# Varying an antibody against a Prochlorococcus TIR domain

Our target is a TIR domain from the cyanobacterium Prochlorococcus, possibly one part of a larger protein. The site is a surface of strands and adjoining loops, where hydrophobic and charged side chains lie close together.

Target sequence: MDKDSRKLTEEAWLICPNWTEVRRFTKNRNNKDKFFEYMFVDSGIVVGSNGESPPFMKTRKEIKIEDARKEYQQLITSGWQVTEPKW

Starting antibody Fv: VH: EVQLVQSGAEVKKPGESLKISCKGSGYTSTNYYIGWVRQMPGKGLEWMGDIDPDKSITYYSEKFKVQVTISADKSISTAYLQWSSLKASDTAMYYCARRIYGGIPAFDYWGQGTLVTVSS VL: DIVMTQTPLSLSVTPGQPASISCRSSQSLLDSGGKTVLHWYLQKPGQSPQLLIYEVSNRFEGVPDRFSGSGSGTDFTLKISRVEAEDVGVYYCMQMLIIPLTFGQGTKVEIK

Co-folded model of the target and the binder:
């Protein structure tokens, strides 16, 4: 059981098992919706060895925080790992 | 309207330096890249590299990494492509192009091109 | 590096007839988010490249609906249902899955 009991909060980074892609989760504080909180979910290409360079960002989507938490957990379950910016 | 305006054509000799520019207007996005693409006479398109002008982070094709420097000055919305010592094989058309990673994830607008001719 | 291979390299078309251009990548262009990162560009004579189709099948703003894209994985096709004189130029496919970003060799389309 991997239980990665870590919960998505303000900002989080995941890297895929073969270290080719990253996913960045950030809270969208500018969304004024009274009923829901939203996050940006960004996808990027890993550049350089060992993730030491800033990733080359490809896409951004805005989704409800509940959906972002689901995606985060699905990625963890499929072998993505928590990482941090090294730049 | 989105526009990318490049500096004018250049005729140079081998060994000289050169810096060409690409000035953007008509957009305010902060999540964009400016890419440089080479087209040698009669040949196809080659990606040279991208820059994120807001963060001053540059990404190079390995083929071009030691041959050129890509830079930007975000205060005037301008990206640059620079050679310290030109070679005759640098004769080509050079395009800049914009990509926004929060929008359509492709080079959607291109500059008019800068022809660089390097001859002895 | 991902190699992008276009066929044919040159195509002569009678006005009003269809045209089809193939692009093959050396590896799948599907990313982890389910997007296939394959784009099509047209470079008309004497002009800069212009975006036609992004992510396989989405027409860019202002692109006529006689242009369509299809494909998946490693095999992609651009079709022009009825070629017009303004469609003359060189068509390039491009991948944006990994760096370096790469283009196909181009397919020159001309009117016969």
């Amino acid at each position: 059981m991997d239980k990665d009991s870590r919960k998505l909060t303000e900002e989080a980074w995941l890297i895929c098992p073969n270290w080719t892609e990253v996913r960045r989760f950030t809270k969208n504080r500018n969304n004024k919706d009274k009923f829901f909180e939203y996050m940006f979910v960004d996808s990027g290409i890993v550049v350089g060895s060992n993730g030491e360079s800033p990733p080359f960002m490809k896409t951004r989507k805005e989704i409800k925080i509940e959906d972002a938490r689901k995606e985060y957990q699905q990625l963890i379950t499929s072998g993505w790992q928590v990482t941090e910016p090294k730049w | 309207e989105v526009q990318l305006v490049q500096s004018g054509a250049e005729v140079k000799k081998p060994g000289e330096s050169l810096k060409i520019s690409c000035k953007g207007s008509g957009y305010t996005s902060t999540n964009y890249y400016i890419g440089w693409v080479r087209q040698m006479p009669g040949k196809g398109l080659e990606w040279m590299g991208d820059i994120d002008p807001d963060k001053s982070i540059t990404y190079y094709s390995e083929k071009f990494k030691v041959q050129v420097t890509i830079s930007a000055d975000k205060s005037i919305s301008t990206a640059y492509l620079q050679w310290s010592s030109l070679k005759a094989s640098d004769t080509a058309m050079y395009y800049c192009a914009r990509r926004i990673y929060g929008g359509i994830p492709a080079f959607d607008y291109w500059g008019q091109g800068t022809l660089v001719t390097v001859s002895s | 590096d991902i190699v992008m291979t276009q066929t044919p390299l040159s195509l002569s078309v009678t006005p009003g007839q269809p045209a089809s251009i193939s692009c093959r990548s050396s590896q799948s262009l599907l990313d982890s988010g389910g997007k296939t990162v394959l784009h099509w560009y047209l470079q008309k004579p004497g002009q800069s490249p212009q975006l036609l189709i992004y992510e396989v099948s989405n027409r860019f703003e202002g692109v006529p609906d006689r242009f369509s894209g299809s494909g998946s994985g490693t095999d992609f096709t651009l079709k022009i249902s009825r070629v017009e004189a303004e469609d003359v130029g060189v068509y390039y496919c491009m991948q944006m899955l990994i760096i370096p970003l790469t283009f196909g060799q181009g397919t020159k389309v001309e009117i016969k």

HC and LC mark the antibody's heavy and light chains, each numbered sequentially, and residues with neither label belong to the target. Every structure and binding effect here is computed, not measured.

At the start, both chains gather around target Phe56. HC Tyr33, Tyr59, Arg99 and Tyr101 hydrogen-bond to the target backbone between Pro54 and Arg60, while LC Asp31 forms a salt bridge with Lys58. We compare each variant with the running best from which it is made.

## HC tyrosine 59 to methionine

This variant ranks lower than the start. The tyrosine lies against Val47, Pro55 and Phe56 and hydrogen-bonds to the backbone of Pro54 and Pro55. Methionine has neither ring nor hydroxyl, a plausible cause, but its complex is too uncertain to inspect.

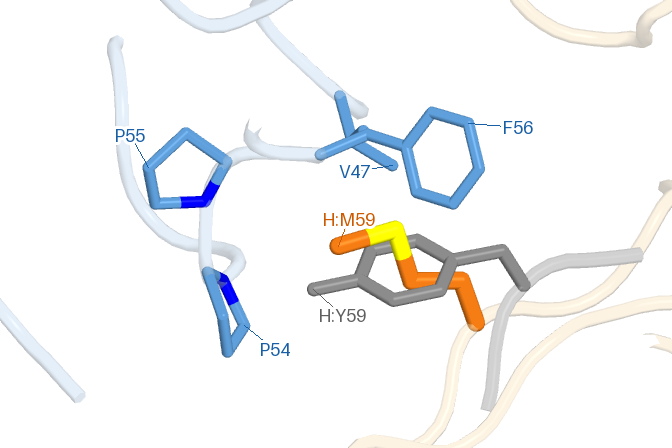
HC tyrosine 59 (gray) to methionine (orange), with target Val47, Pro54, Pro55 and Phe56 (blue). Throughout, dashed lines are the polar contacts of just the one model drawn; the text counts only contacts that most of the models share.

## HC tyrosine 33 to phenylalanine and HC tyrosine 101 to arginine

The calculation disfavors this pair. HC Tyr33 touches Phe56 and Met57 and bonds to the Met57 backbone. HC Tyr101 lies along Met57, Lys58 and Arg60 and bonds to Arg24. We remove a hydroxyl and bring positive charge toward a positive patch, but no reliable structure emerges, and either mutation could be responsible.

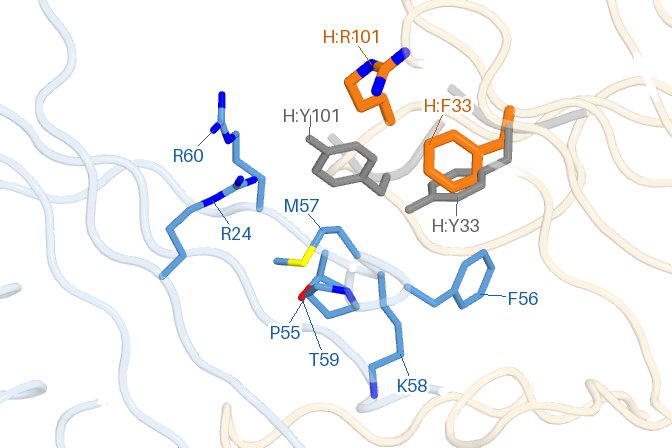
HC tyrosine 33 to phenylalanine and tyrosine 101 to arginine, with target Arg24 and Pro55 through Arg60.

## HC isoleucine 57 to tyrosine

This variant is predicted to bind more tightly and becomes the running best. Isoleucine, in CDR-H2, reaches only Pro54. Tyrosine keeps that contact and also rests against Ser53, hydrogen-bonding to it. Nearby, HC Lys55 now meets Pro54, although LC Ser32 loses its backbone bond to Glu21. A ring with a polar tip seems well matched to this proline and serine.

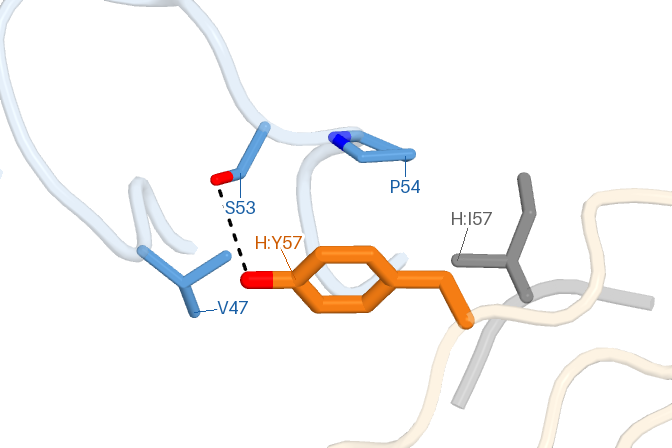
HC isoleucine 57 to tyrosine, with target Val47, Ser53 and Pro54.

## HC glycine 102 to lysine and LC valine 37 to leucine

Together these mutations are predicted to stabilize the complex, and we carry both forward. In CDR-H3, glycine only grazes Arg60, whereas lysine lies against it despite their like charges. In CDR-L1, valine has no lasting contact, while the longer leucine reaches Lys58 and Thr59. The added packing may outweigh the repulsion, but we cannot credit either mutation alone.

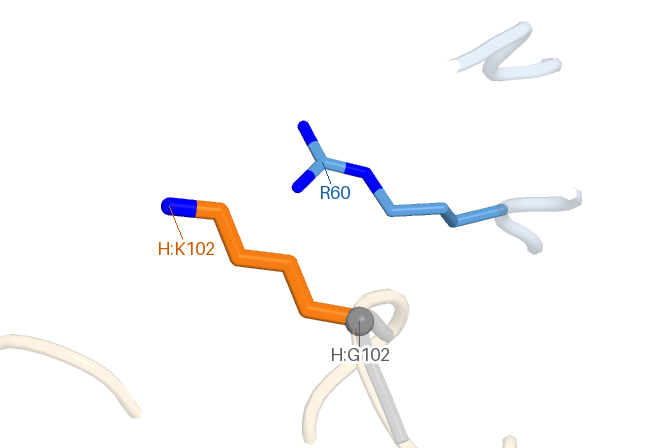
HC glycine 102 to lysine, beside target Arg60.

## HC tyrosine 33 to phenylalanine

Alone, this mutation is predicted to make the antibody bind much more weakly. The CDR-H1 tyrosine sits against Phe56 and hydrogen-bonds to the Met57 backbone. Phenylalanine lacks only the hydroxyl, which suggests that this bond matters greatly, though the variant cannot be placed reliably on the target.

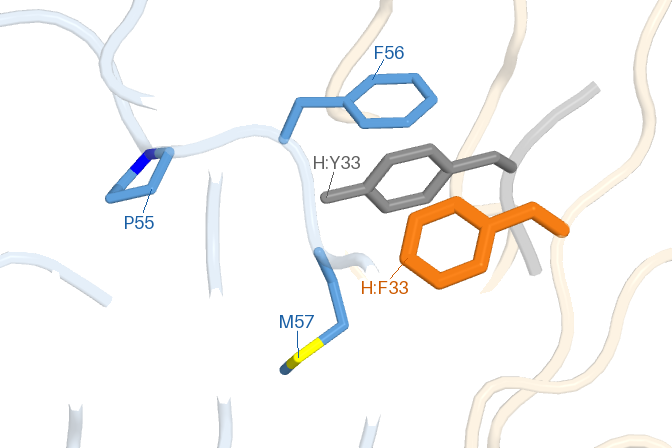
HC tyrosine 33 to phenylalanine, with target Pro55, Phe56 and Met57.

## HC tyrosine 57 to isoleucine and LC glycine 33 to leucine

By the score, this variant is inferior. LC Leu33 spreads over a patch including Arg23, Ser43 and Thr59, but the glycine's backbone bond to Lys61 disappears. HC Ile57 gives up Val47 and Ser53, keeping only Pro54. The new packing apparently fails to repay the losses, though the two effects are entangled.

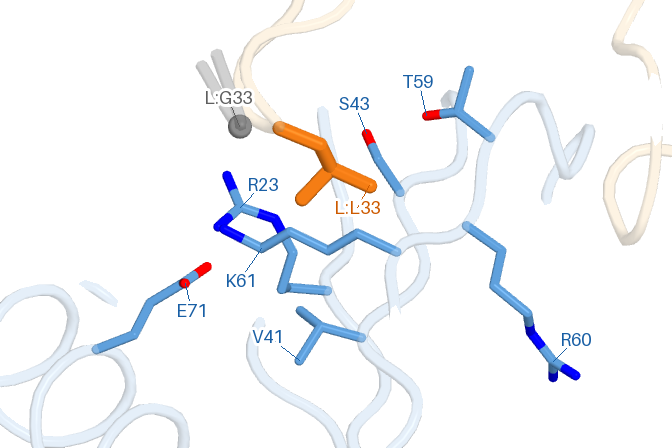
LC glycine 33 to leucine, with target residues including Arg23, Ser43, Thr59 and Lys61.

## LC methionine 96 to threonine

The calculation favors threonine, giving us a new running best. Both side chains, in CDR-L3, merely brush Lys58, so direct contacts do not explain the result. Elsewhere, HC Tyr33 gains packing with Met57 and HC Trp47 with Phe56. Perhaps the smaller residue lets its neighbors settle.

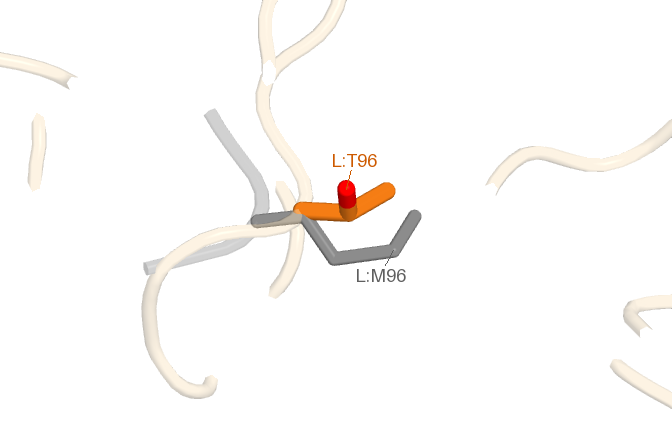
LC methionine 96 to threonine, with no target residue near enough to draw.

## HC proline 105 to alanine

Alanine is predicted to destabilize the complex. Proline rests on Thr59, whereas alanine hardly reaches Thr59 or Lys58, and HC Tyr33 loses its packing with Met57. The proline ring may both supply contact surface and hold CDR-H3 in shape.

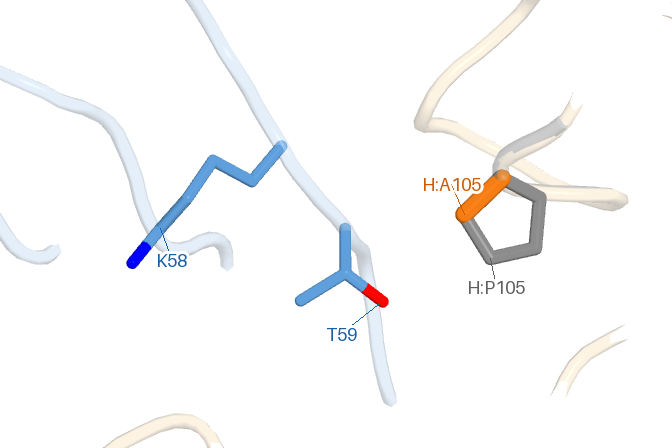
HC proline 105 to alanine, with target Lys58 and Thr59.

## HC lysine 55 to asparagine and HC tyrosine 57 to isoleucine

This pair ranks far lower than the running best. The long lysine lies against Pro54 and Trp87, while asparagine only skims Pro54. Isoleucine again forfeits Val47 and the Ser53 hydrogen bond, and HC Tyr59 stops packing against Pro54. Shortening both side chains probably loosens the hold of CDR-H2 on this target loop.

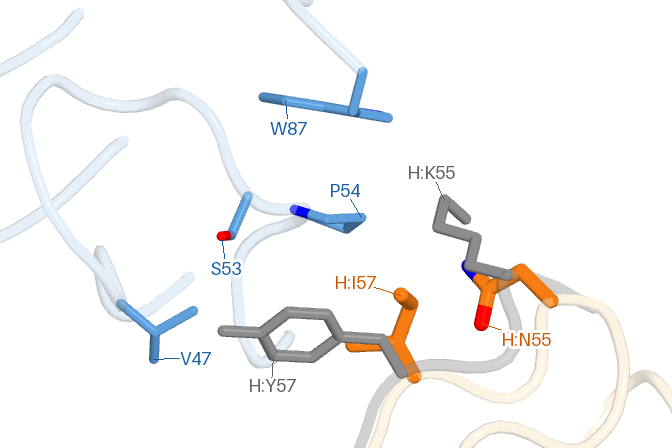
HC lysine 55 to asparagine and tyrosine 57 to isoleucine, with target Val47, Ser53, Pro54 and Trp87.

## LC leucine 101 to glutamate

With glutamate, the antibody is predicted to bind more weakly. It exchanges leucine's contact with Phe56 for a salt bridge to Lys58, while HC Arg99 loses both Phe56 and its bond to the Met57 backbone. A charge is costly to strip of water, and the salt bridge seems poor compensation for disturbing the packing around Phe56.

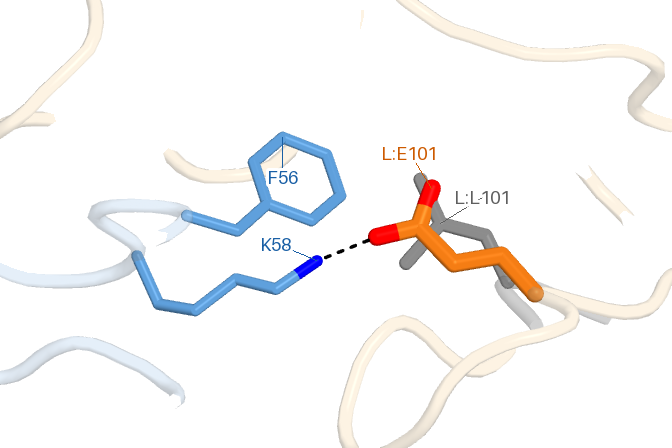
LC leucine 101 to glutamate, with target Phe56 and Lys58.

## HC tyrosine 57 to tryptophan and HC tyrosine 101 to glycine

This combination is strongly disfavored by the calculation. Tryptophan touches Pro54 and Trp87 but loses Val47 and Ser53. Glycine abandons the packing of HC Tyr101 against Asp42 and Met57 through Thr59, and the backbone bond with Arg60 passes to HC Gly103. Losing so broad a contact is probably costly, but tryptophan may share the blame.

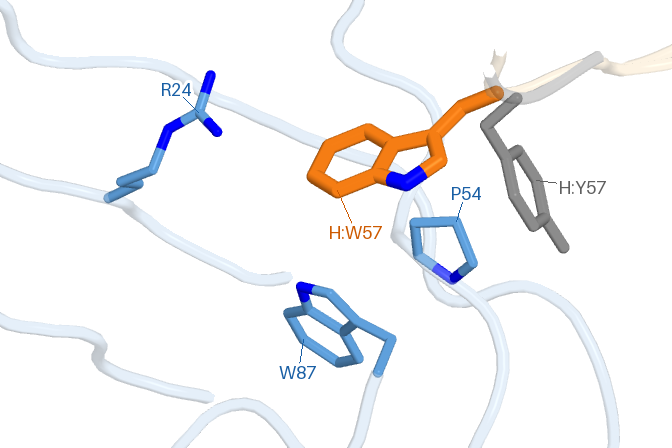
HC tyrosine 57 to tryptophan, with the old binder laid onto the new pose and target Arg24, Pro54 and Trp87.

## HC arginine 99 to lysine and LC leucine 97 to lysine

The ranking is essentially unchanged, so the running best stays. HC Arg99 contacts Phe56 and bonds to the Met57 backbone, while lysine scarcely reaches either. LC Lys97 replaces a marginal contact with a bond from its backbone to Lys58. A loss and a gain may cancel, or both may be small.

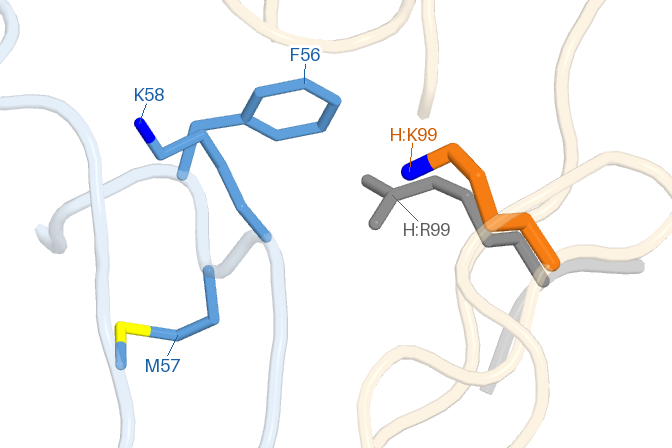
HC arginine 99 to lysine, with target Phe56, Met57 and Lys58.

## LC threonine 96 to tyrosine

Tyrosine is predicted to destabilize the complex greatly. It presses against Lys58, which threonine hardly reaches, yet HC Tyr33 loses its Met57 packing and LC Lys35 its bond to the Arg60 backbone. With threonine ahead of both methionine and tyrosine, we can infer that bulk here disturbs the surrounding interface.

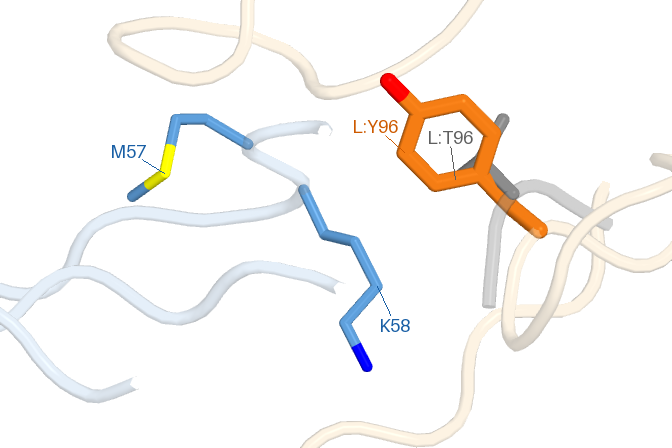
LC threonine 96 to tyrosine, with target Met57 and Lys58.

## HC tyrosine 57 to isoleucine

On its own, this reversal ranks lower. Isoleucine retains Pro54 but loses Val47 and Ser53, while HC Lys55 parts from Trp87 and HC Tyr59 loses its Pro54 packing. The tyrosine thus appears to support its neighbors as well as making its own contacts.

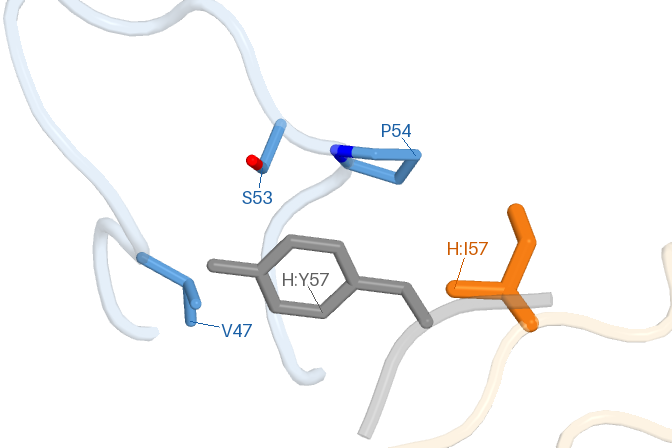
HC tyrosine 57 to isoleucine, with target Val47, Ser53 and Pro54.

## LC aspartate 31 to isoleucine

This variant is far inferior by the score. Although close to the negative Glu21, aspartate makes a salt bridge with Lys58 and a hydrogen bond with Ser43. Isoleucine can make neither, and the antibody adopts a different pose in which this residue meets Arg24. Those polar bonds probably help position the light chain.

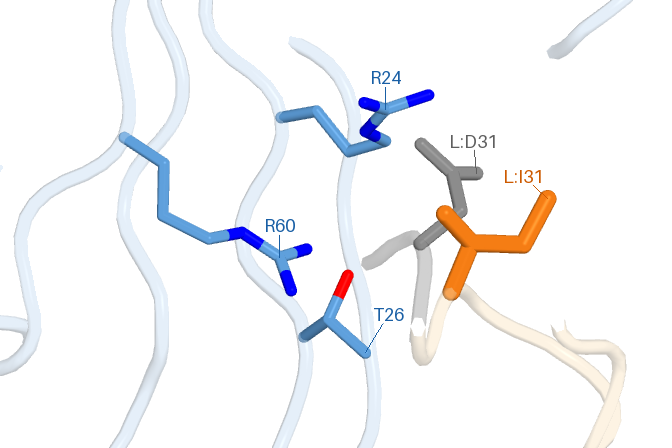
LC aspartate 31 to isoleucine, with the old binder laid onto the new pose and target Arg24, Thr26 and Arg60.

## What this target wants from a binder

The overall best carries HC Tyr57, HC Lys102, LC Leu37 and LC Thr96, and it ranks far higher than the start.

Its sequence: VH: EVQLVQSGAEVKKPGESLKISCKGSGYTSTNYYIGWVRQMPGKGLEWMGDIDPDKSYTYYSEKFKVQVTISADKSISTAYLQWSSLKASDTAMYYCARRIYKGIPAFDYWGQGTLVTVSS VL: DIVMTQTPLSLSVTPGQPASISCRSSQSLLDSGGKTLLHWYLQKPGQSPQLLIYEVSNRFEGVPDRFSGSGSGTDFTLKISRVEAEDVGVYYCMQTLIIPLTFGQGTKVEIK

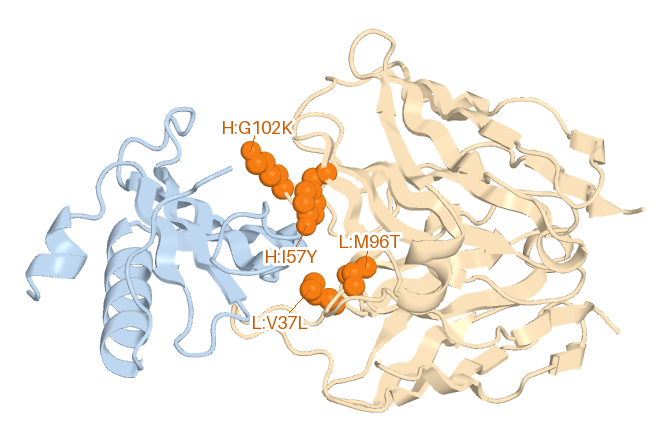
The whole final complex, with the target pale blue, the binder pale orange and the side chains that differ from the start as orange spheres.

The predictions favor tyrosines at HC 33, 57 and 59, combining packing with hydrogen bonds along Ser53 to Met57. They also favor hydrophobic LC Leu101 against Phe56, acidic LC Asp31 facing Lys58, HC Pro105 on Thr59 and a small residue at LC 96. HC Lys55, Tyr101 and Lys102 and LC Leu37 extend the packing, though their support comes only from paired mutations.

The calculations argue against removing the HC Tyr33 hydroxyl, putting an acid at LC 101, making LC 31 hydrophobic or crowding LC 96. On this surface, a new contact is not expected to help when it costs the established ones around Phe56 and the neighboring backbone.